# Substitutions in a minibinder against a DUF3870 protein

Target, a DUF3870 domain-containing protein from Peribacillus: MDDAKTILVTGYAKVPKALPMLDIHKRVGIVLEINEVTHIIENADVTFIAKLPWDFFKKLMIGYDLSQGVNPLIKTIRQYHESPSRQVIIMALQAVEQRYGDFLKQ

Starting design, a 75-residue minibinder: MSLFEMYAEAHRKFEEAAPDKAEEVTYALELGQAKPDMTNKEFEELYLELAKGIPPEHREPLENMYEILLEMKNQ

Co-folded model of the target and the binder:
Amino acid sequence: MDDAKTILVTGYAKVPKALPMLDIHKRVGIVLEINEVTHIIENADVTFIAKLPWDFFKKLMIGYDLSQGVNPLIKTIRQYHESPSRQVIIMALQAVEQRYGDFLKQ
Amino acid sequence: MSLFEMYAEAHRKFEEAAPDKAEEVTYALELGQAKPDMTNKEFEELYLELAKGIPPEHREPLENMYEILLEMKNQ
Repeated sequence: MDDAKTILVTGYAKVPKALPMLDIHKRVGIVLEINEVTHIIENADVTFIAKLPWDFFKKLMIGYDLSQGVNPLIKTIRQYHESPSRQVIIMALQAVEQRYGDFLKQ
Repeated sequence: MSLFEMYAEAHRKFEEAAPDKAEEVTYALELGQAKPDMTNKEFEELYLELAKGIPPEHREPLENMYEILLEMKNQ
């Protein structure tokens, strides 16, 4: 079993106009390192880390089993924090889910 | 600094350097990296084709992303 086999998957979301970062950054990207055998997220980062409560979101993502899809993770994110950046992270996760599915189908 | 952290930094720089191209180019590069039977030669050819669409002065972050993915691929 090759437990070290990971791939990188980047997903993007447009910043909603209601967020204060819109005039500076039109999009936010997240990059995940995913074990393609276990589907566990092993690492995560974002484009503009200093403007997001990223340490919080990263802790929720690391160890998550993507074979369940992103909806359980999104539900957890909505329960823990009300912030302007929450919706951007949710949309970027949905983009990663689609791209990871595309990568697995090849 | 881990390879993942280096990749994330190069990606941030690429998005800043080529914001109109970053999403589609990153997708294509990562799709190639994830392809089960991608040879090193085929992956290099993919990178070179993608780089043609990026002005030379903005290519360094993309080259760094490619080099990091290649190193990860060969581990």

The site spanned the target's strands, including L8, T10, Y12, V31 and D45, and a helical patch of R99, D102 and F103. The binder met it mainly through helices 1 and 2. All structures and binding changes here were computed by a model that assesses predicted interfaces; none was measured.

## 1. R12N

In binder helix 1, R12 formed a salt bridge with target D45, hydrogen-bonded to the V46 backbone and lay against T47. With asparagine, predicted binding was far weaker, and the starting design was kept. The model could not place the variant reliably. A short, neutral side chain probably could not replace arginine's reach and charge.

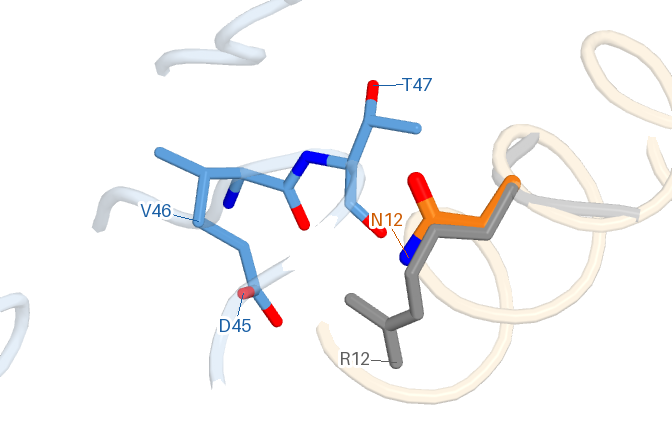
R12N overlaid on the earlier pose near target D45, V46 and T47, with the old side chain gray, the new one orange and target residues blue. Throughout, dashed lines are the polar contacts of just the one model drawn; the text follows the consensus of the predictions, so the two can differ.

## 2. A22V

Binder A22, in helix 2, only grazed target Y12. The valine variant ranked better and became the working design. Valine just brushed target Y12 and R27, while binder E15 and T26 lost some packing, so the contacts did not explain the gain.

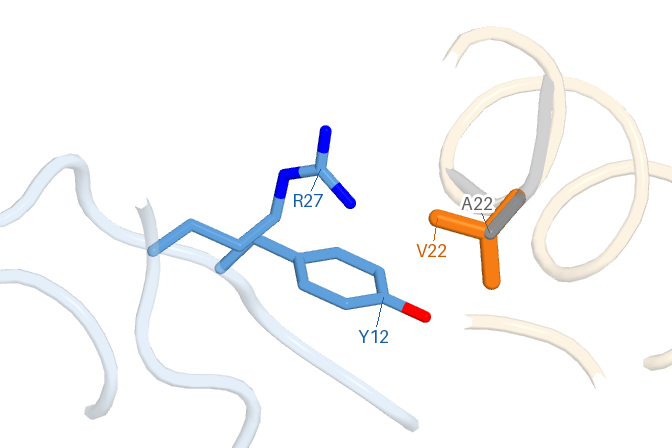
A22V beside target Y12 and R27.

## 3. Q33R

Binder Q33, further along helix 2, lightly touched target K5 through L8. Arginine was predicted to be harmful and was dropped. It skimmed only target T6 and I7, perhaps bringing a charge that found no partner.

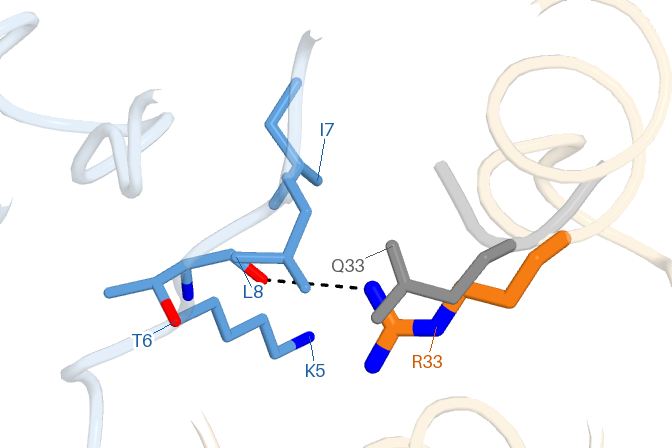
Q33R near target K5, T6, I7 and L8.

## 4. L31K

In helix 2, binder L31 rested against target F103 and Q106, its backbone hydrogen-bonding to Q106. Lysine made the design more likely to bind, by the model, and joined the working design. The contacts were unchanged. Lysine's hydrocarbon stem may have preserved the packing while its charge suited nearby target D102, although no salt bridge appeared.

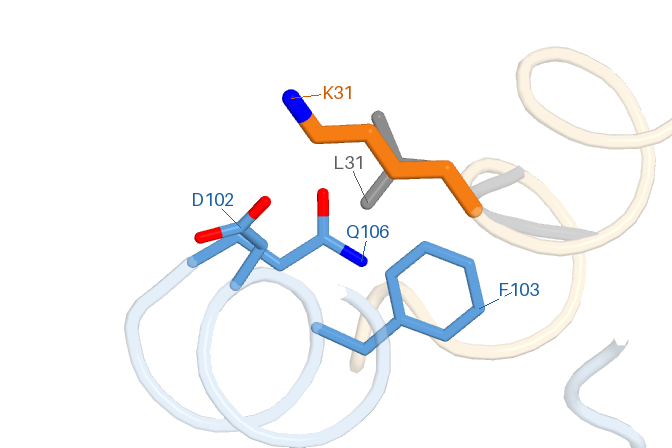
L31K with target D102, F103 and Q106.

## 5. A34R

Binder A34, late in helix 2, sat against target I7 and F103. The arginine variant ranked far worse and was discarded. It kept both contacts and added a hydrogen bond to the target L8 backbone, but binder H11, E15 and E23 lost contacts as others formed. A large, charged group may have crowded this hydrophobic spot and shifted the binder.

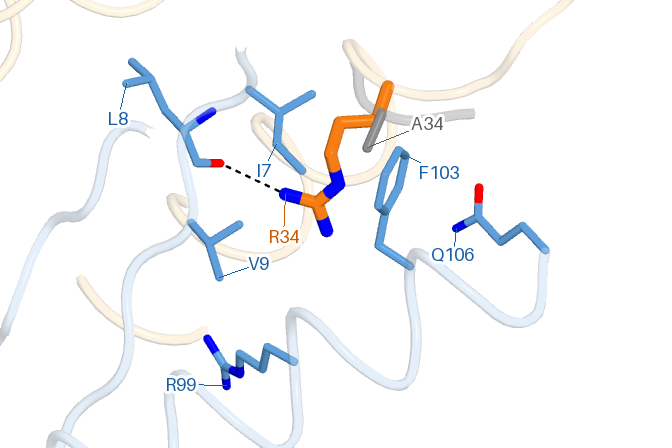
A34R among target I7, L8, F103 and neighbouring residues.

## 6. Y7M

Binder Y7, in helix 1, covered target L8 and V31. Predicted binding was much weaker with methionine, so tyrosine stayed. Methionine retained target L8 but lost V31, and new contacts elsewhere did not compensate. The broad ring probably spanned these two hydrophobic residues better than a thin chain could.

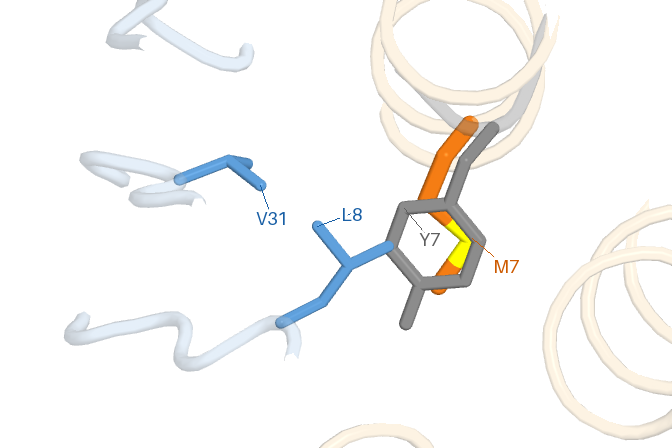
Y7M against target L8 and V31.

## 7. F4N

Early in helix 1, binder F4 nestled among target L8, V31, E33, N43, A44 and D45. Asparagine was predicted to be very harmful and was rejected. No dependable binding pose emerged, suggesting that a small polar group could not replace this hydrophobic anchor.

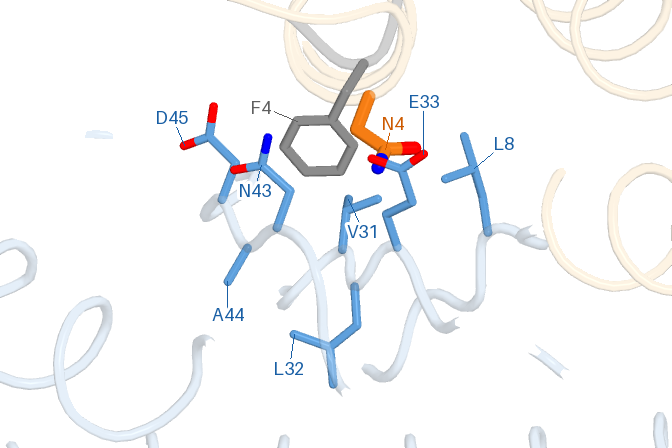
F4N overlaid on the earlier pose near target L8, V31, E33 and N43 to D45.

## 8. Y27M

Binder Y27, in helix 2, leaned on target R99 and F103 and hydrogen-bonded to D102. The methionine variant ranked worse and was set aside. It touched target Y12 and R99, with a backbone hydrogen bond to R99, but lost D102 and F103. Tyrosine likely suited this patch by offering both a ring and a hydroxyl.

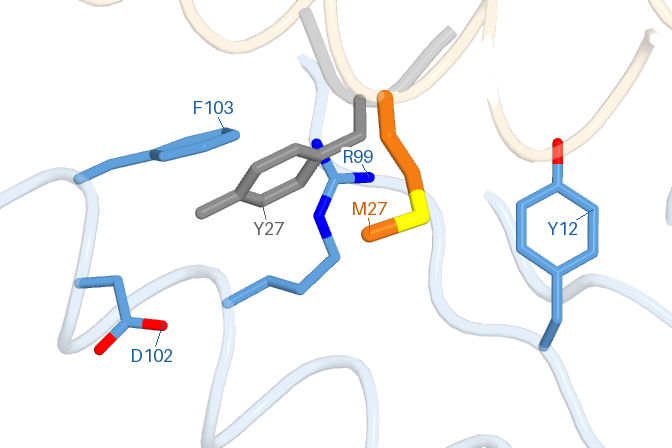
Y27M with target Y12, R99, D102 and F103.

## 9. F4M

Methionine was next tried in place of binder F4, which lay among target L8, V31 and their neighbours. Predicted binding was weaker, and phenylalanine remained. Methionine kept all the ring's partners and added target L32, but binder R12 lost its salt bridge to target D45. Hydrophobic bulk apparently held the pose where asparagine had not, while the rigid ring may have seated the helix better.

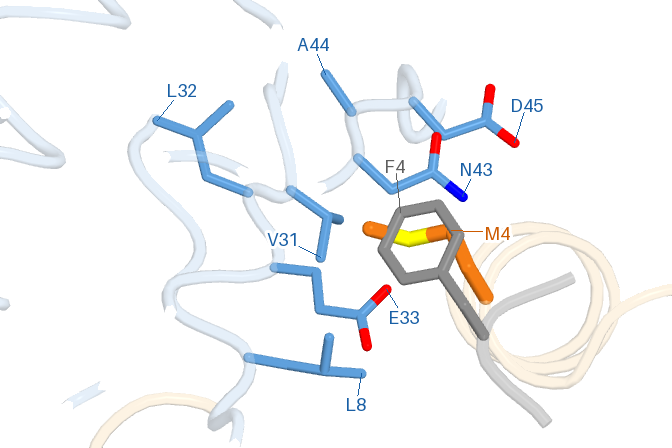
F4M among target L8, V31 to E33 and N43 to D45.

## 10. H11F/E23S

Binder H11, in helix 1, touched target T10 and T47 and hydrogen-bonded to Y12. Binder E23, in helix 2, contacted target Y12 and formed a salt bridge with R27. The double substitution ranked better and became the working design.

Phenylalanine lay across target T10, Y12, G29 and V31, while serine made only a backbone hydrogen bond to target R99. Binder E15 gained a hydrogen bond to target Y12, though several others were lost. Better hydrophobic cover of the strands was a plausible reason, but this variant alone could not separate the two substitutions.

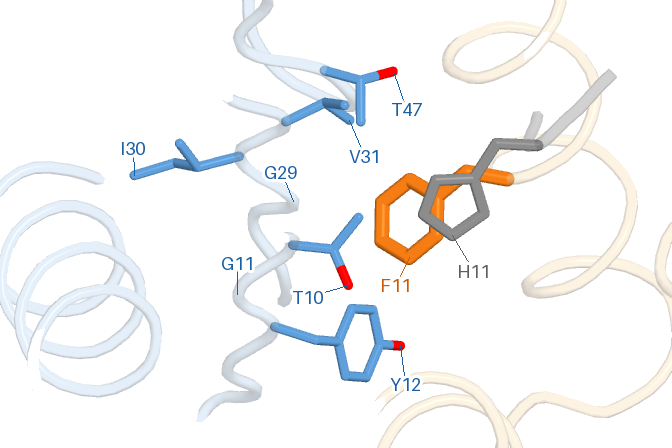
H11F with target T10, Y12, G29, V31 and T47.

## 11. E30D

Binder E30, in helix 2, packed against target V9, T10 and F103, hydrogen-bonded to both the backbone and side chain of T10, and formed a salt bridge with R99. With aspartate the design was less likely to bind, by the model, so glutamate stayed. All those interactions survived, but binder F11 and Y27 lost some packing. The shorter side chain may have reached its partners at the expense of the surrounding fit.

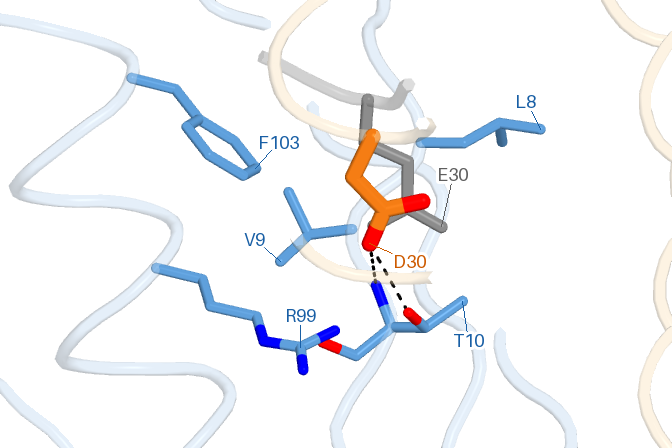
E30D with target V9, T10, R99 and F103.

## 12. S23E

This substitution restored glutamate at binder S23, whose backbone hydrogen-bonded to target R99. It was predicted to be harmless, with no clear gain, and the working design kept serine. Glutamate made the same bond, which needs no particular side chain. Since the reversal mattered so little, H11F probably accounted for the earlier double substitution's benefit.

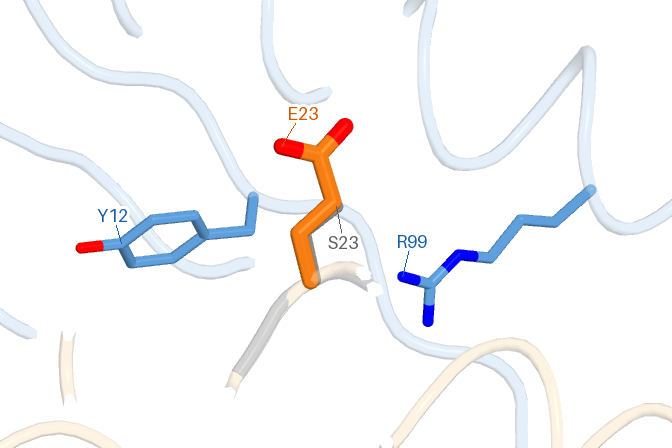
S23E near target Y12 and R99.

## 13. E15F

In helix 1, binder E15 contacted target Y12, R27 and F48, hydrogen-bonding to Y12 and forming a salt bridge with R27. Phenylalanine ranked worse and was not retained. It lay against target Y12, R27 and T47, but that packing apparently could not repay the loss of both polar interactions.

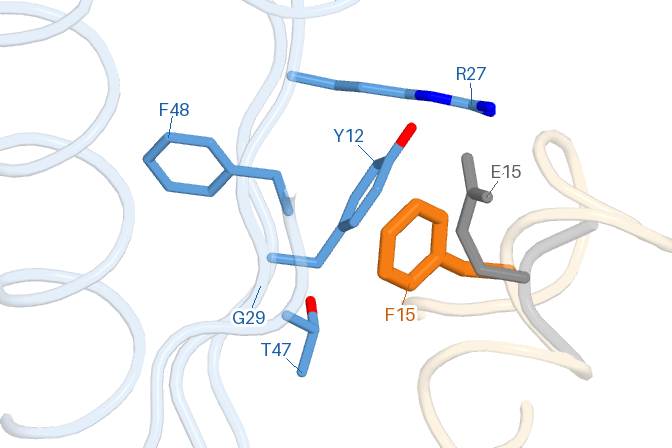
E15F with target Y12, R27, T47 and F48.

## 14. Y7R

Binder Y7, still resting on target L8 and V31, was changed to arginine. The variant was far less likely to bind, by the model, and was dropped. Its position on the target was uncertain. Like methionine, arginine lacked the aromatic ring, and its charge probably suited this hydrophobic surface poorly.

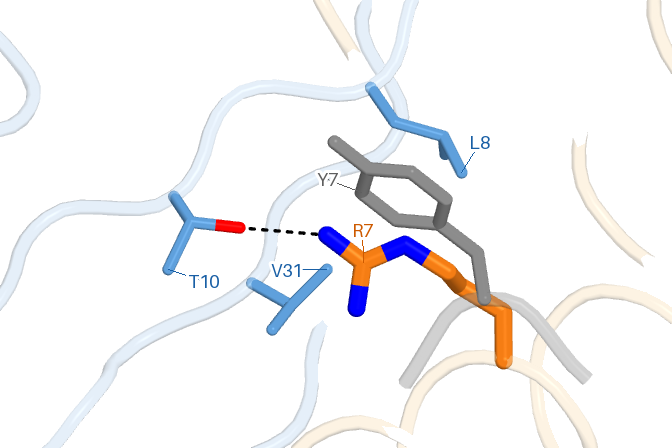
Y7R near target L8, T10 and V31.

## 15. E30M

Methionine replaced binder E30, the polar link between target T10 and R99. Predicted binding was far weaker, leaving the working design unchanged. Methionine touched only target V9 and R99, without the hydrogen bonds or salt bridge. Similar length was evidently no substitute for a carboxylate.

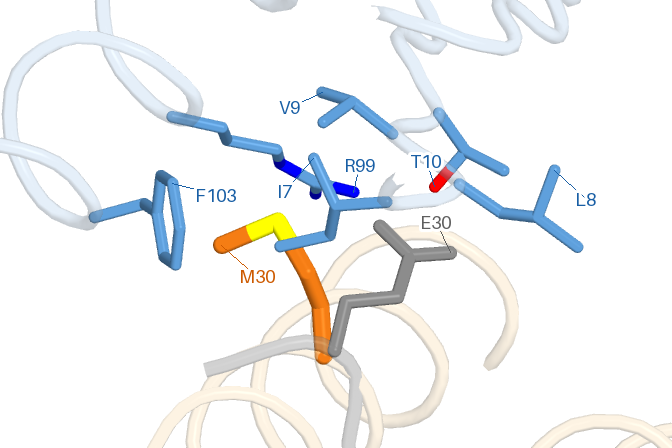
E30M with target V9, T10, R99 and F103.

## 16. E30T

Threonine was tried next at binder E30, which bonded to target T10 and R99. It ranked far worse and was not adopted. Threonine merely grazed target L8. Although able to form hydrogen bonds, it was probably too short here, and it carried no charge for target R99.

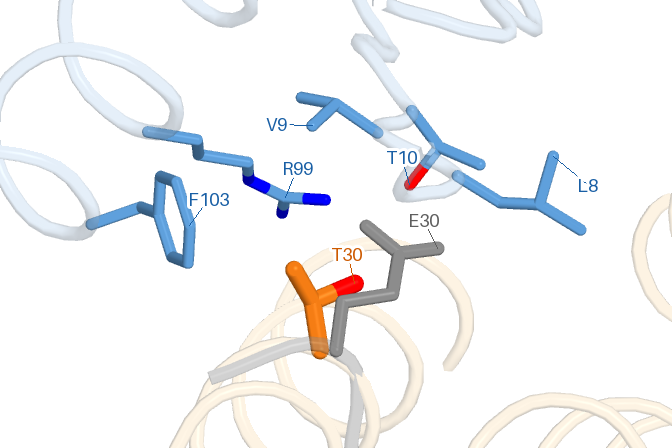
E30T near target L8, T10, R99 and F103.

## 17. E30D/K31D

Two aspartates replaced binder E30, the partner of target T10 and R99, and binder K31, which lay against target F103 and Q106. The pair was predicted to be very harmful, and neither was kept. Binder D30 retained its polar bonds but lost its packing, and D31 only brushed target Q106. The setback exceeded that of E30D alone, implicating K31D in this combination. Aspartate lacked the hydrocarbon length of leucine or lysine, and target D102 may have repelled it.

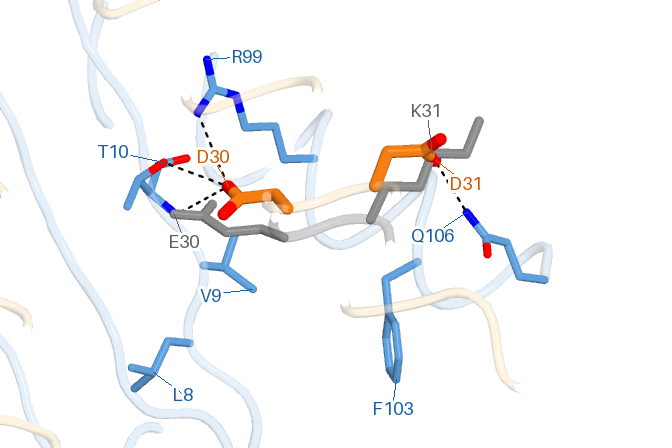
E30D/K31D with target T10, R99, F103 and Q106.

## 18. E30A

Alanine removed the carboxylate through which binder E30 held target T10 and R99. Predicted binding was again much weaker, and glutamate remained. Alanine made no lasting contact, and binder Y27 lost its packing against target D102 and F103. Glutamate may therefore also have helped position this stretch of helix.

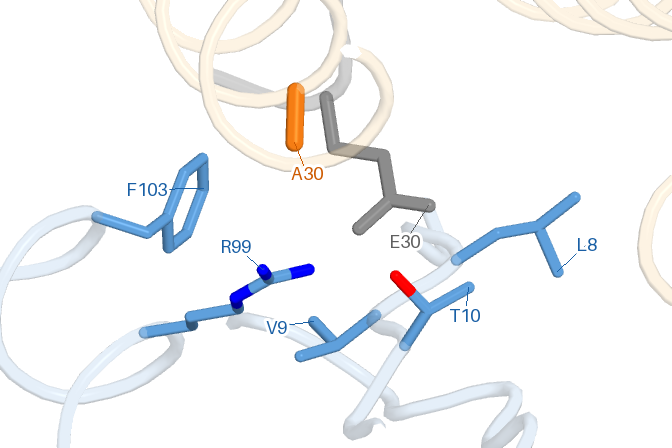
E30A near target V9, T10, R99 and F103.

## 19. M72A

Binder M72, in helix 4, lay against target L8. The alanine variant ranked about the same, and methionine was retained. Alanine scarcely reached target L8, while binder Y7 traded target V31 for T10. The methionine contact seemed dispensable, perhaps because binder F4, Y7 and L69 also covered target L8.

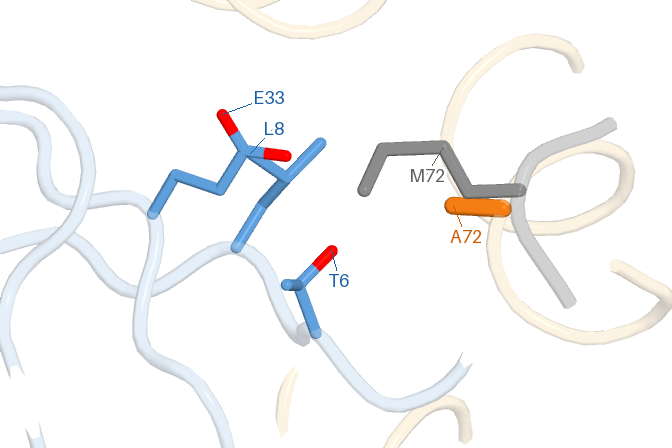
M72A near target T6, L8 and E33.

## The final design

The best design overall carried A22V, L31K and H11F/E23S. It ranked far better than the start, and its interface was predicted with confidence.

Final sequence: MSLFEMYAEAFRKFEEAAPDKVSEVTYALEKGQAKPDMTNKEFEELYLELAKGIPPEHREPLENMYEILLEMKNQ

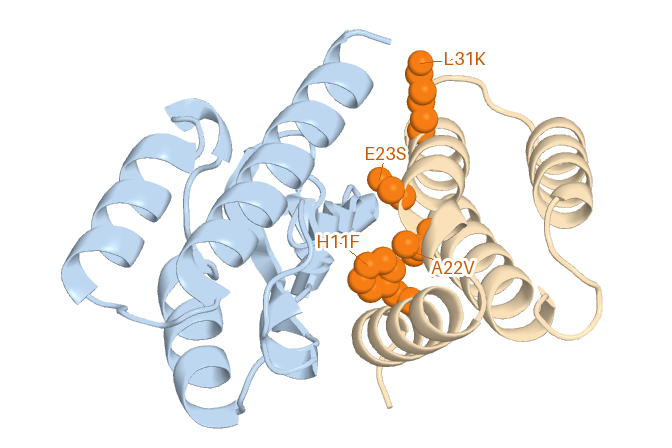
The final complex, with the target pale blue, the binder pale orange and side chains that differ from the start as orange spheres.

## What this target wants from a binder

The predictions favored aromatic rings at binder positions 4, 7 and 11, covering the target's strands around L8, T10 and V31. Methionine fell short at 4 and 7, and asparagine at 4 or arginine at 7 left no reliable pose. Beside this patch, they favored complementary charges: binder R12 for target D45, and binder E15 for target R27.

In helix 2, the model preferred glutamate at 30 to link target T10 and R99. Aspartate was a poorer match, and every uncharged replacement tried was far worse. It also favored tyrosine at binder position 27 and lysine at 31, both against target F103, and valine over alanine at 22. Binder positions 23 and 72 tolerated the changes tested. The predictions argued against arginine at binder positions 33 and 34, and against aspartate at 31, at least alongside aspartate at 30.